# A helical minibinder on the sheet of a YD repeat protein

The target, a YD repeat protein from Thiotrichales or possibly one domain of it, presents a face of β-strands rich in valine and isoleucine, bordered by a helix and loops bearing charged side chains. A 63-residue binder lays two helices across this surface. All structures and effects described here come from computational prediction, and real binding may differ.

Target sequence: MENKNHEELIKKAIEAAETEKECAQILETHFKRLHGRKPSKRERAIINADAARAVSVVCDKKTGYIFINTSGRPHPQTEEIHIELKRRMPEDSLDKNKRPVEYCAEFKACNKALHSRHDAKMEDLIVATVLVSDGSPKERCENCKRTTEGAIVLTD

Starting binder: MLTKEQIAEAARLFARFAKEAADKLIAERLAESSSGELSDEEIDEIYDEAFDIAEKRVRELLQ

Structure prediction before any mutation:
């Protein structure tokens, strides 16, 4: 019974986590508390797969092309940040966990879409973001709500 | 032109294909590992490959 309540609290903590490393640390800590030992390599691989990687699919409604990106990569996209995103970026992260805005799946996928067409605007974009682990919709964080303002977001 | 439902479905399919590919690659690499363990770098490489596989599959379905 206590383990079920703890698992529910862990799920909520994972939903609040902004990075793959944060989610993986939460899951590993939970494993250690539940089993009294470190996870095996297979168990760690499963934990890392379940740690909060997100994927965003962005469609430019003017062309029908799609753009895909994932969160939790150690580095931002190599592309320059498009002016449509840059002008929306806060000077300091709005996230309570200080997550960088440019690491989000939505931000990176929108950046690819905006660069694909000279006159692309945020309002041309339709965005769906899901967790890789189970395909459930993932709501944009506070930074992405601002940086992707104007887009049609299906998964909020 | 894709509908909103098709776009949302593409995201769910990508996630499913990526997880399937990653699970398979993890199992294969663990079976090949002399230590029986995978480093964080090896797992990151597996997910990079899994994401490439998943993207290719999604794009083929959408044509």
């Amino acid at each position: 019974m206590e383990n079920k309540n703890h698992e529910e609290l862990i799920k909520k903590a994972i939903e609040a986590a902004e990075t793959e490393k944060e989610c993986a640390q939460i899951l590993e800590t939970h494993f250690k508390r539940l089993h009294g030992r470190k996870p095996s390599k297979r168990e760690r691989a499963i934990i890392n797969a379940d740690a909060a990687r997100a994927v965003s699919v962005v469609c430019d409604k003017k062309t029908g092309y799609i753009f895909i990106n994932t969160s939790g990569r150690p580095h931002p996209q190599t592309e320059e940040i498009h002016i449509e995103l840059k002008r929306r970026m806060p000077e300091d992260s709005l996230d309570k966990n200080k997550r960088p805005v440019e690491y989000c799946a939505e931000f990176k996928a929108c950046n690819k879409a905006l660069h694909s067409r000279h006159d692309a605007k945020m309002e041309d974009l339709i965005v769906a973001t899901v967790l890789v682990s189970d395909g459930s919709p993932k709501e944009r964080c506070e930074n992405c709500k601002r940086t992707t303002e104007g887009a049609i977001v299906l998964t909020d | 032109m894709l509908t909103k439902e098709q776009i949302a479905e593409a995201a769910r399919l990508f996630a499913r294909f990526a997880k399937e590919a990653a699970d398979k690659l993890i199992a294969e690499r663990l079976a090949e590992s002399s230590s029986g363990e995978l480093s964080d770098e090896e797992i990151d490489e597996i997910y990079d490959e899994a994401f490439d596989i998943a993207e290719k599959r999604v794009r083929e379905l959408l044509q």

Each round makes a pair of changes in the template, the best binder so far, and is compared with it.

## The amino terminus and the second helix

Round 1, T3S/A8E, is predicted to be neutral. Binder position 3, in the opening loop, makes no lasting contact with either side chain. In helix 1, A8 only grazes the target's A128 and L154, whereas glutamate rests against L154 without evident benefit. The template is unchanged.

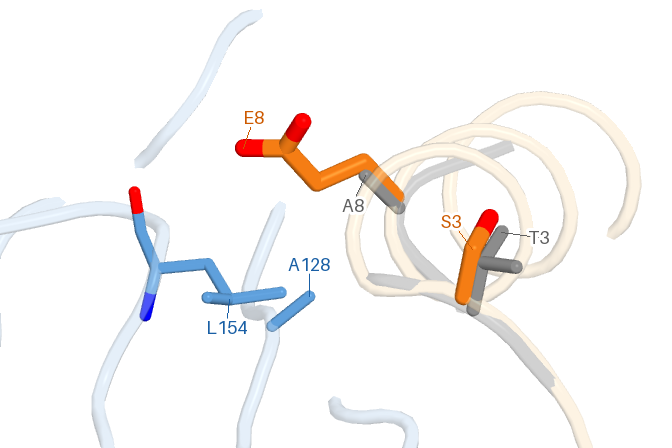
A8E with T3S, near the target's A128 and L154, with old side chains gray, new ones orange and target residues blue. Here and below, any dashes link polar atoms that lie close in one sampled model; some don't hold up in repeat predictions, and the text doesn't count them.

Round 2, F51H/R59W, ranks far lower and is discarded. In helix 2, F51 lies against the target's T70 and V132, and R59 hydrogen-bonds to the backbone of the target's I66. The variant has no reliable placement, so neither the more polar histidine nor the bulky tryptophan can be singled out.

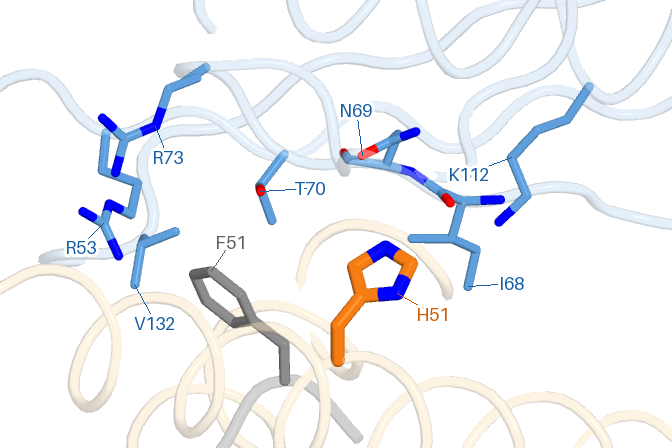
F51H among target residues including I68, T70 and V132.

In round 3, L2V/D44I leaves predicted affinity about the same. Binder D44, in helix 2, gives up its salt bridge to the target's R53, and the isoleucine leans on the target's R73 as the binder shifts. Position 2 trades a faint contact with target I66 for faint ones with C59 and G64. The salt bridge appears replaceable, but neither change is kept.

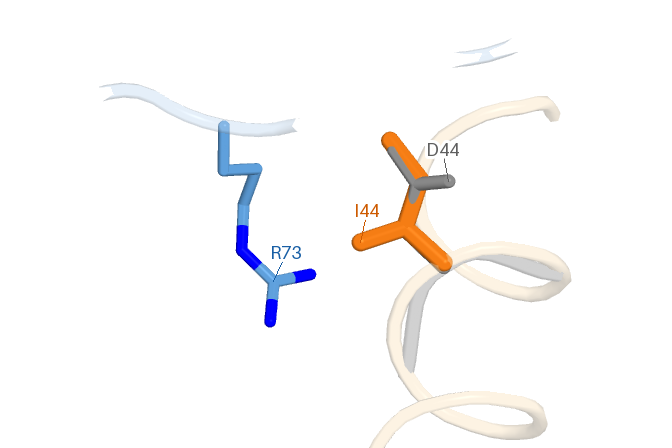
D44I beside the target's R73, with the old binder superimposed on the new pose.

## Helix 1 along the sheet

Round 4, I7Y/V58W, brings a large predicted loss and is dropped. Binder I7 nestles among the target's C59, I126 and L154, while V58 in helix 2 has no persistent contact. With both aromatics present, no dependable pose emerges. Crowding at position 7 is plausible, though the tryptophan may contribute.

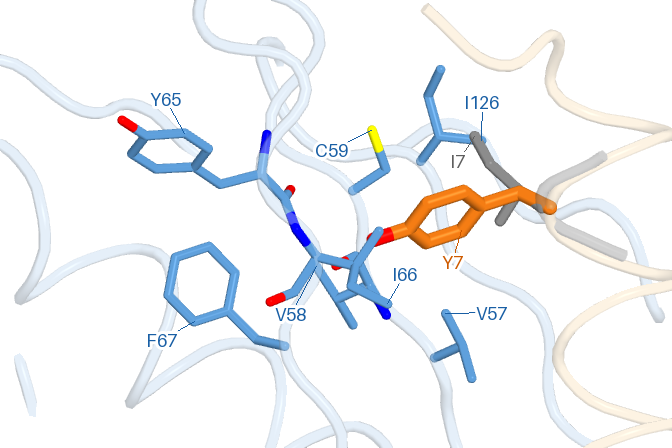
I7Y near the target's V57, C59 and I126, with the variant overlaid on the earlier pose.

Round 5, K4E/A8L, is expected to enhance affinity and becomes the template. Binder position 4 lies against the target's L154 as either lysine or glutamate. L8 extends the light contacts of alanine, with target A128 and L154, to V130 and T155, and binder R59 picks up the target's Y65. Leucine may cover the hydrophobic surface better, and an acid near a helix's amino terminus often stabilizes it, but the two effects cannot be separated.

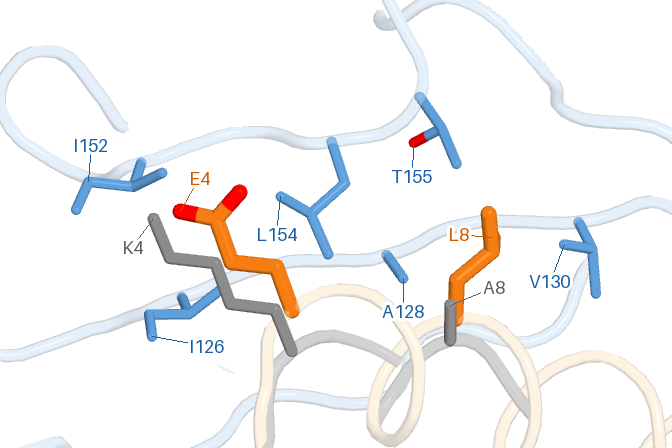
K4E and A8L near the target's A128, V130, L154 and T155.

With A10I/Y47F in round 6, predicted affinity increases, and both changes are carried forward. Binder A10 scarcely reaches the target's V57, whereas isoleucine packs against it. In helix 2, Y47 contacts the target's R53, and phenylalanine, lacking the hydroxyl, contacts A49 as well. The binder shifts and loses the Y65 contact. Closer nonpolar packing at either site could explain the gain.

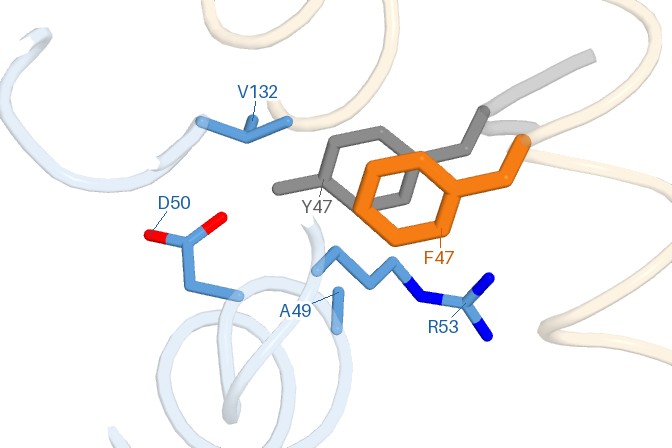
Y47F among the target's A49, D50, R53 and V132.

Round 7, E4I/E55Y, is predicted to be strongly deleterious and is set aside. Binder position 4 still meets the target's L154, and position 55 in helix 2 still meets the target's I68. These contacts do not explain the loss, although removing two negative charges may matter.

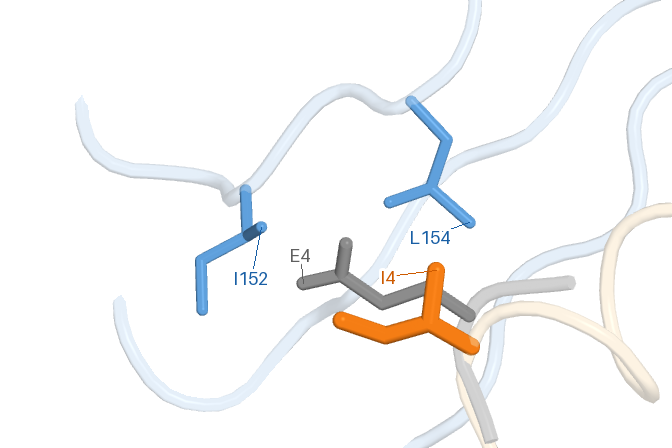
E4I beside the target's I152 and L154.

For round 8, E4R/A15P, predicted affinity decreases sharply, and the template stands. Arginine keeps the contact with the target's L154. Binder A15 lightly touches the target around V132, and proline presses on V55 and V132. The binder moves, losing the contact of its K19 with target S133 and the salt bridge of its D44 with target R53. Proline probably distorts helix 1, though the charge reversal may also cost something.

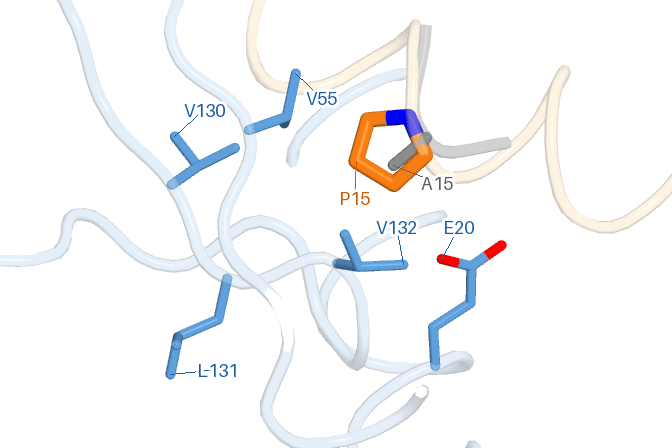
A15P near the target's V55, V130 and V132, with the old binder superimposed on the new pose.

Round 9, L8M/E41S, ranks level with the template and is not retained. Methionine at binder position 8 settles against the target's L154 and T155, which leucine only brushes. In helix 2, serine gives up the salt bridge from E41 to the target's R73. Either both changes matter little or they offset each other.

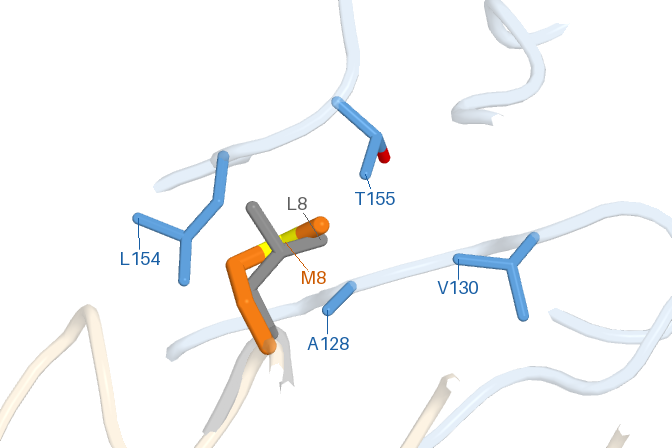
L8M beside the target's A128, V130, L154 and T155.

## The middle of the sheet and its polar rim

A large predicted loss follows A11K/E37R in round 10, and the pair is rejected. Binder A11 sits on the target's V57 and V130, while E37, in the loop between the helices, just reaches the target's R44. The variant cannot be placed with confidence. A long, charged lysine between the valines is the likelier cause, though arginine might also repel R44.

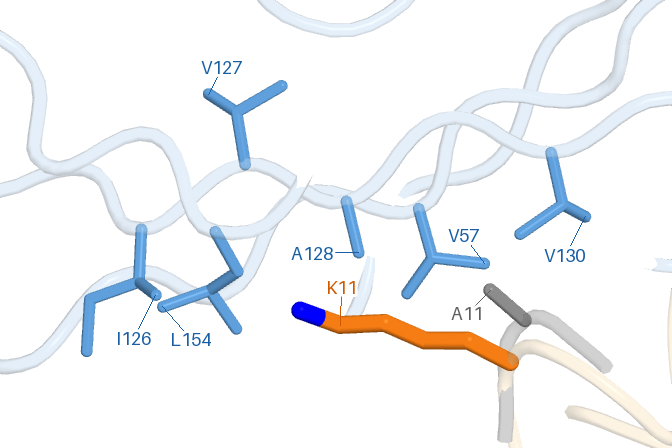
A11K near the target's V57, A128 and V130, with the variant overlaid on the earlier pose.

Round 11, I7F/E55L, ranks much lower and is also left behind. Phenylalanine at binder position 7 keeps the isoleucine's partners and spreads onto the target's V57, V58, V127 and A128. However, the binder shifts, its I10 leaves V57, and leucine at 55 hardly reaches the target's I68. The ring may wedge the helix out of place, and the missing glutamate may add to the damage.

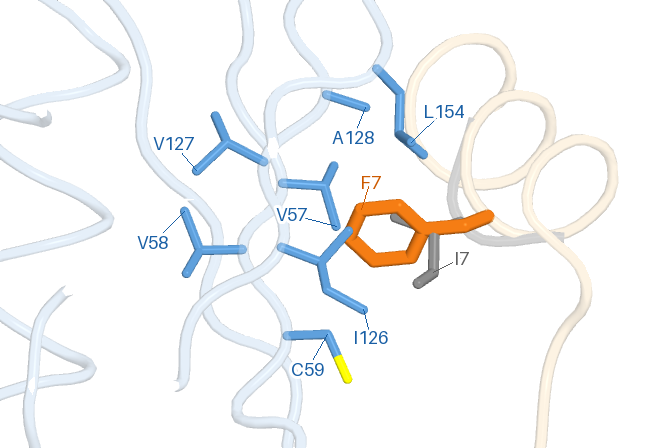
I7F among target residues including V57, C59, I126 and L154.

In round 12, L8T/K19Q is expected to reduce affinity greatly, so the template stays. Threonine at binder position 8 only skims the target's A128 and L154. Further along helix 1, glutamine loses the salt bridge from K19 to the target's D50 and loosens the contact with S133. Either could matter, and β-branched threonine is also a poorer helix former than leucine.

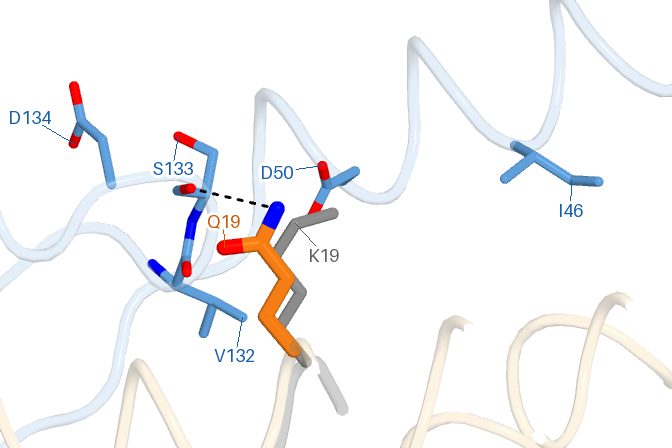
K19Q near the target's D50, V132 and S133.

Round 13, E4L/R59Y, is predicted to be highly deleterious and is not adopted. Leucine at binder position 4 touches the target's I126 as well as L154, and Y59 preserves the hydrogen bond to the backbone of the target's I66. The contacts offer no explanation. As in rounds 7 and 8, the loss accompanies replacement of E4, but never as a lone change.

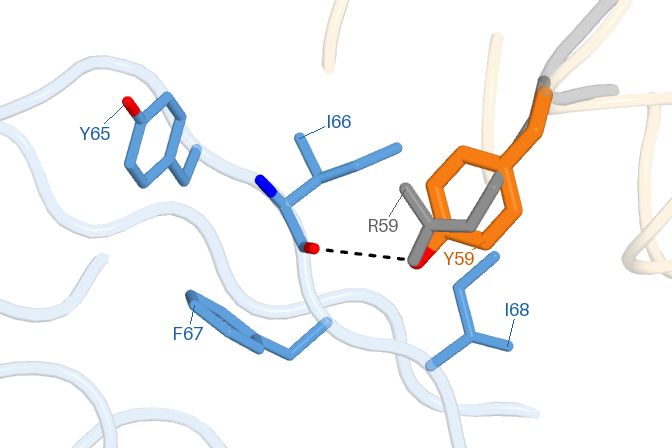
R59Y alongside the target's Y65, I66, F67 and I68.

Round 14, F14Y/D48M, gives neither a predicted gain nor a loss, and the template holds. Tyrosine in helix 1 keeps the phenylalanine's contacts with the target's V55 and I68 and adds T70. Methionine in helix 2 forfeits the salt bridge from D48 to the target's R73, which again suggests that individual ion pairs on this rim are dispensable.

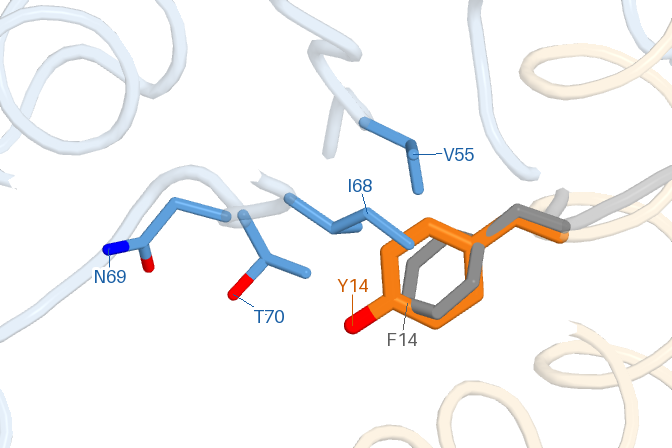
F14Y beside the target's V55, I68, N69 and T70.

Predicted affinity decreases with A11L/G36Y in round 15, and neither change is kept. Leucine at binder position 11 reaches beyond the target's V57 and V130 to V55, S56, A128 and T129, but the binder shifts and its I10 again leaves V57. In the connecting loop, tyrosine loses glycine's faint contact with the target's K41. Position 11 seems short of room even for a hydrophobic residue, although replacing a loop glycine could also strain the binder.

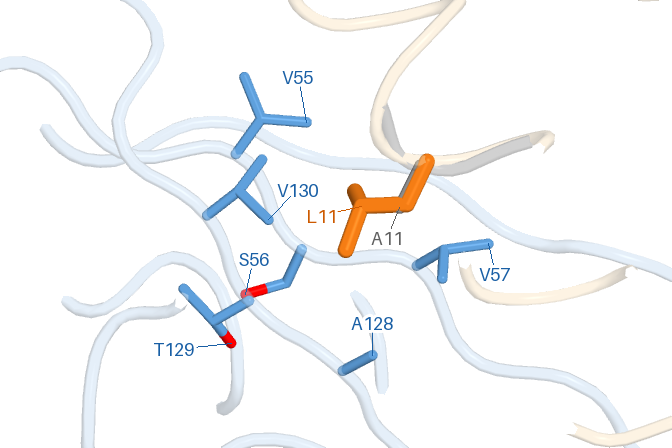
A11L near the target's V55, V57, A128 and V130, with the old binder superimposed on the new pose.

Round 16, K19N/E32K, has no clear effect on the ranking and is not carried forward. Binder position 32, late in helix 1, stays clear of the target. Asparagine at 19 loses the salt bridge to the target's D50, much as glutamine does. This casts suspicion on L8T in round 12, without proving it responsible.

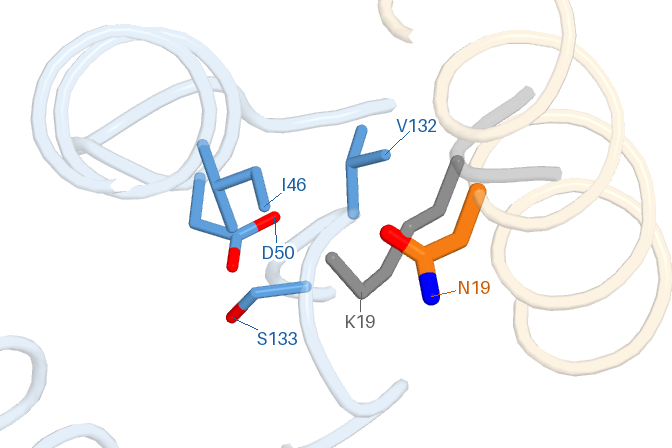
K19N near the target's I46, D50, V132 and S133.

## The surface around the target's I68 and V132

Round 17, F14A/F51A, is predicted to be beneficial and becomes the template. Binder A14 retains the target's I68 but releases V55, while A51 keeps the target's T70 and exchanges V132 for N69. Nearby, binder D44 gains contact with the target's G72 and a hydrogen bond to the backbone of R73, and binder L8 now packs against the target's L154. Removing the rings may let the helices seat more closely, though neither alanine is tested alone.

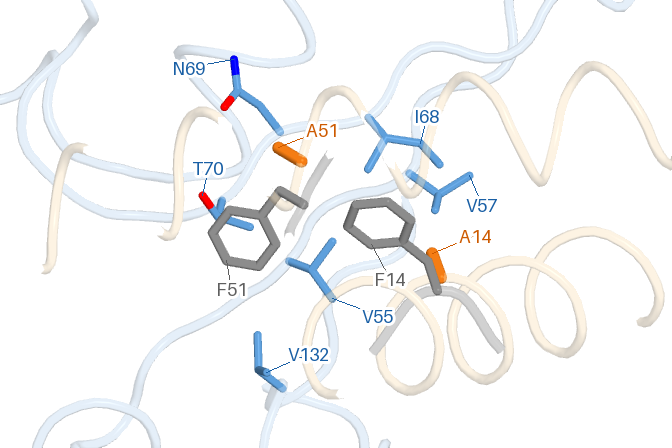
F14A and F51A near the target's V55, I68, N69, T70 and V132.

Round 18, A11G/E55P, produces a steep predicted loss and is discarded. Glycine at binder position 11 barely reaches the target's V57 and V130. In this template, E55 hydrogen-bonds to the backbone of the target's I68 and forms a salt bridge with K112, whereas proline keeps only the packing against I68. Binder D52 also loses its bridge to K112. Both new residues tend to destabilize helices, which may compound these losses.

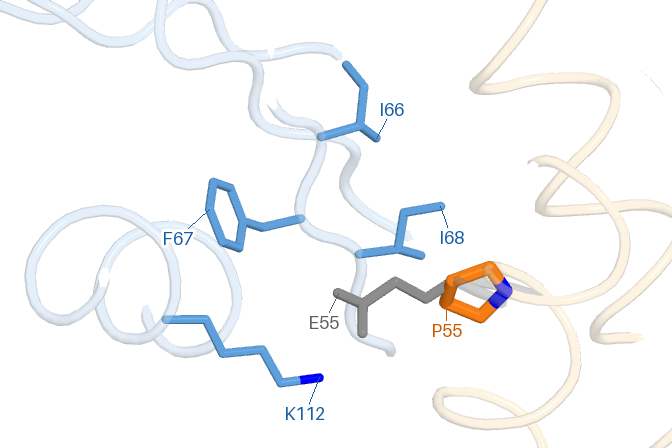
E55P beside the target's I66, F67, I68 and K112.

Round 19, A15S/K19E, is predicted to be neutral, leaving the template in place. Serine at binder position 15 rests on the target's V132 as alanine does. Glutamate at 19 also keeps V132, but loses S133 and puts a like charge next to the target's D50. Tolerance of this reversal suggests that the K19 salt bridge contributes little.

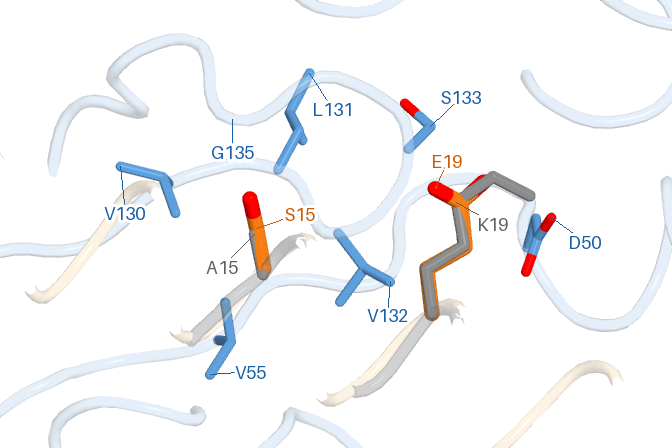
A15S and K19E near the target's D50, V132 and S133.

## The assembled interface

The best design is the template from round 17, which carries K4E/A8L/A10I/F14A/Y47F/F51A. It ranks far higher than the starting binder, and its interface is predicted with confidence.

Final binder: MLTEEQILEIARLAARFAKEAADKLIAERLAESSSGELSDEEIDEIFDEAADIAEKRVRELLQ

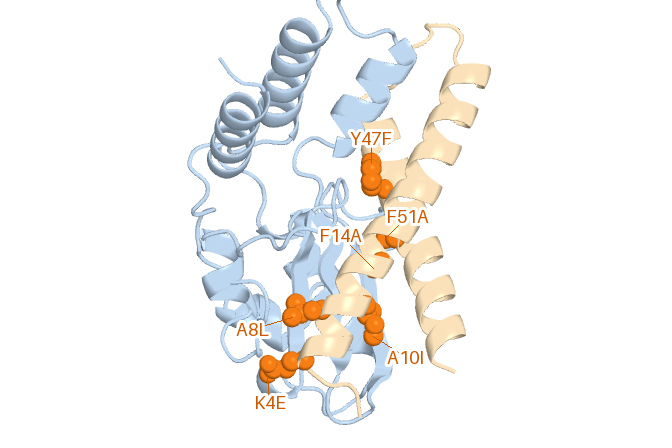
The whole final complex, with the target pale blue, the binder pale orange and side chains that differ from the start as orange spheres.

The predictions favor nonpolar side chains sized to the sheet. In helix 1, I7 fits among the target's C59, I126 and L154, leucine or methionine at 8 covers L154, and I10 meets V57. Position 11, over the target's V57 and V130, appears to need alanine, since variants with lysine, leucine or glycine all rank lower. Position 15 accepts alanine or serine against V132. Alanines at binder positions 14 and 51 are together preferred to phenylalanines, while the ring of F47 spans the target's A49, R53, T70 and V132. Binder L2, V58 and L62 cover the target's I66.

Among polar residues, the predictions favor keeping E55, which engages the target's K112 and I68 backbone, along with E4 and R59. Every variant replacing one of these ranks far lower, though always with a second change present. The salt bridges from binder positions 19, 41, 44 and 48 seem more negotiable in the templates where they are tested. The changes to avoid, on this paired evidence, are aromatics at 7, threonine at 8, proline within either helix, and added bulk that wins contacts for one residue while displacing its neighbors.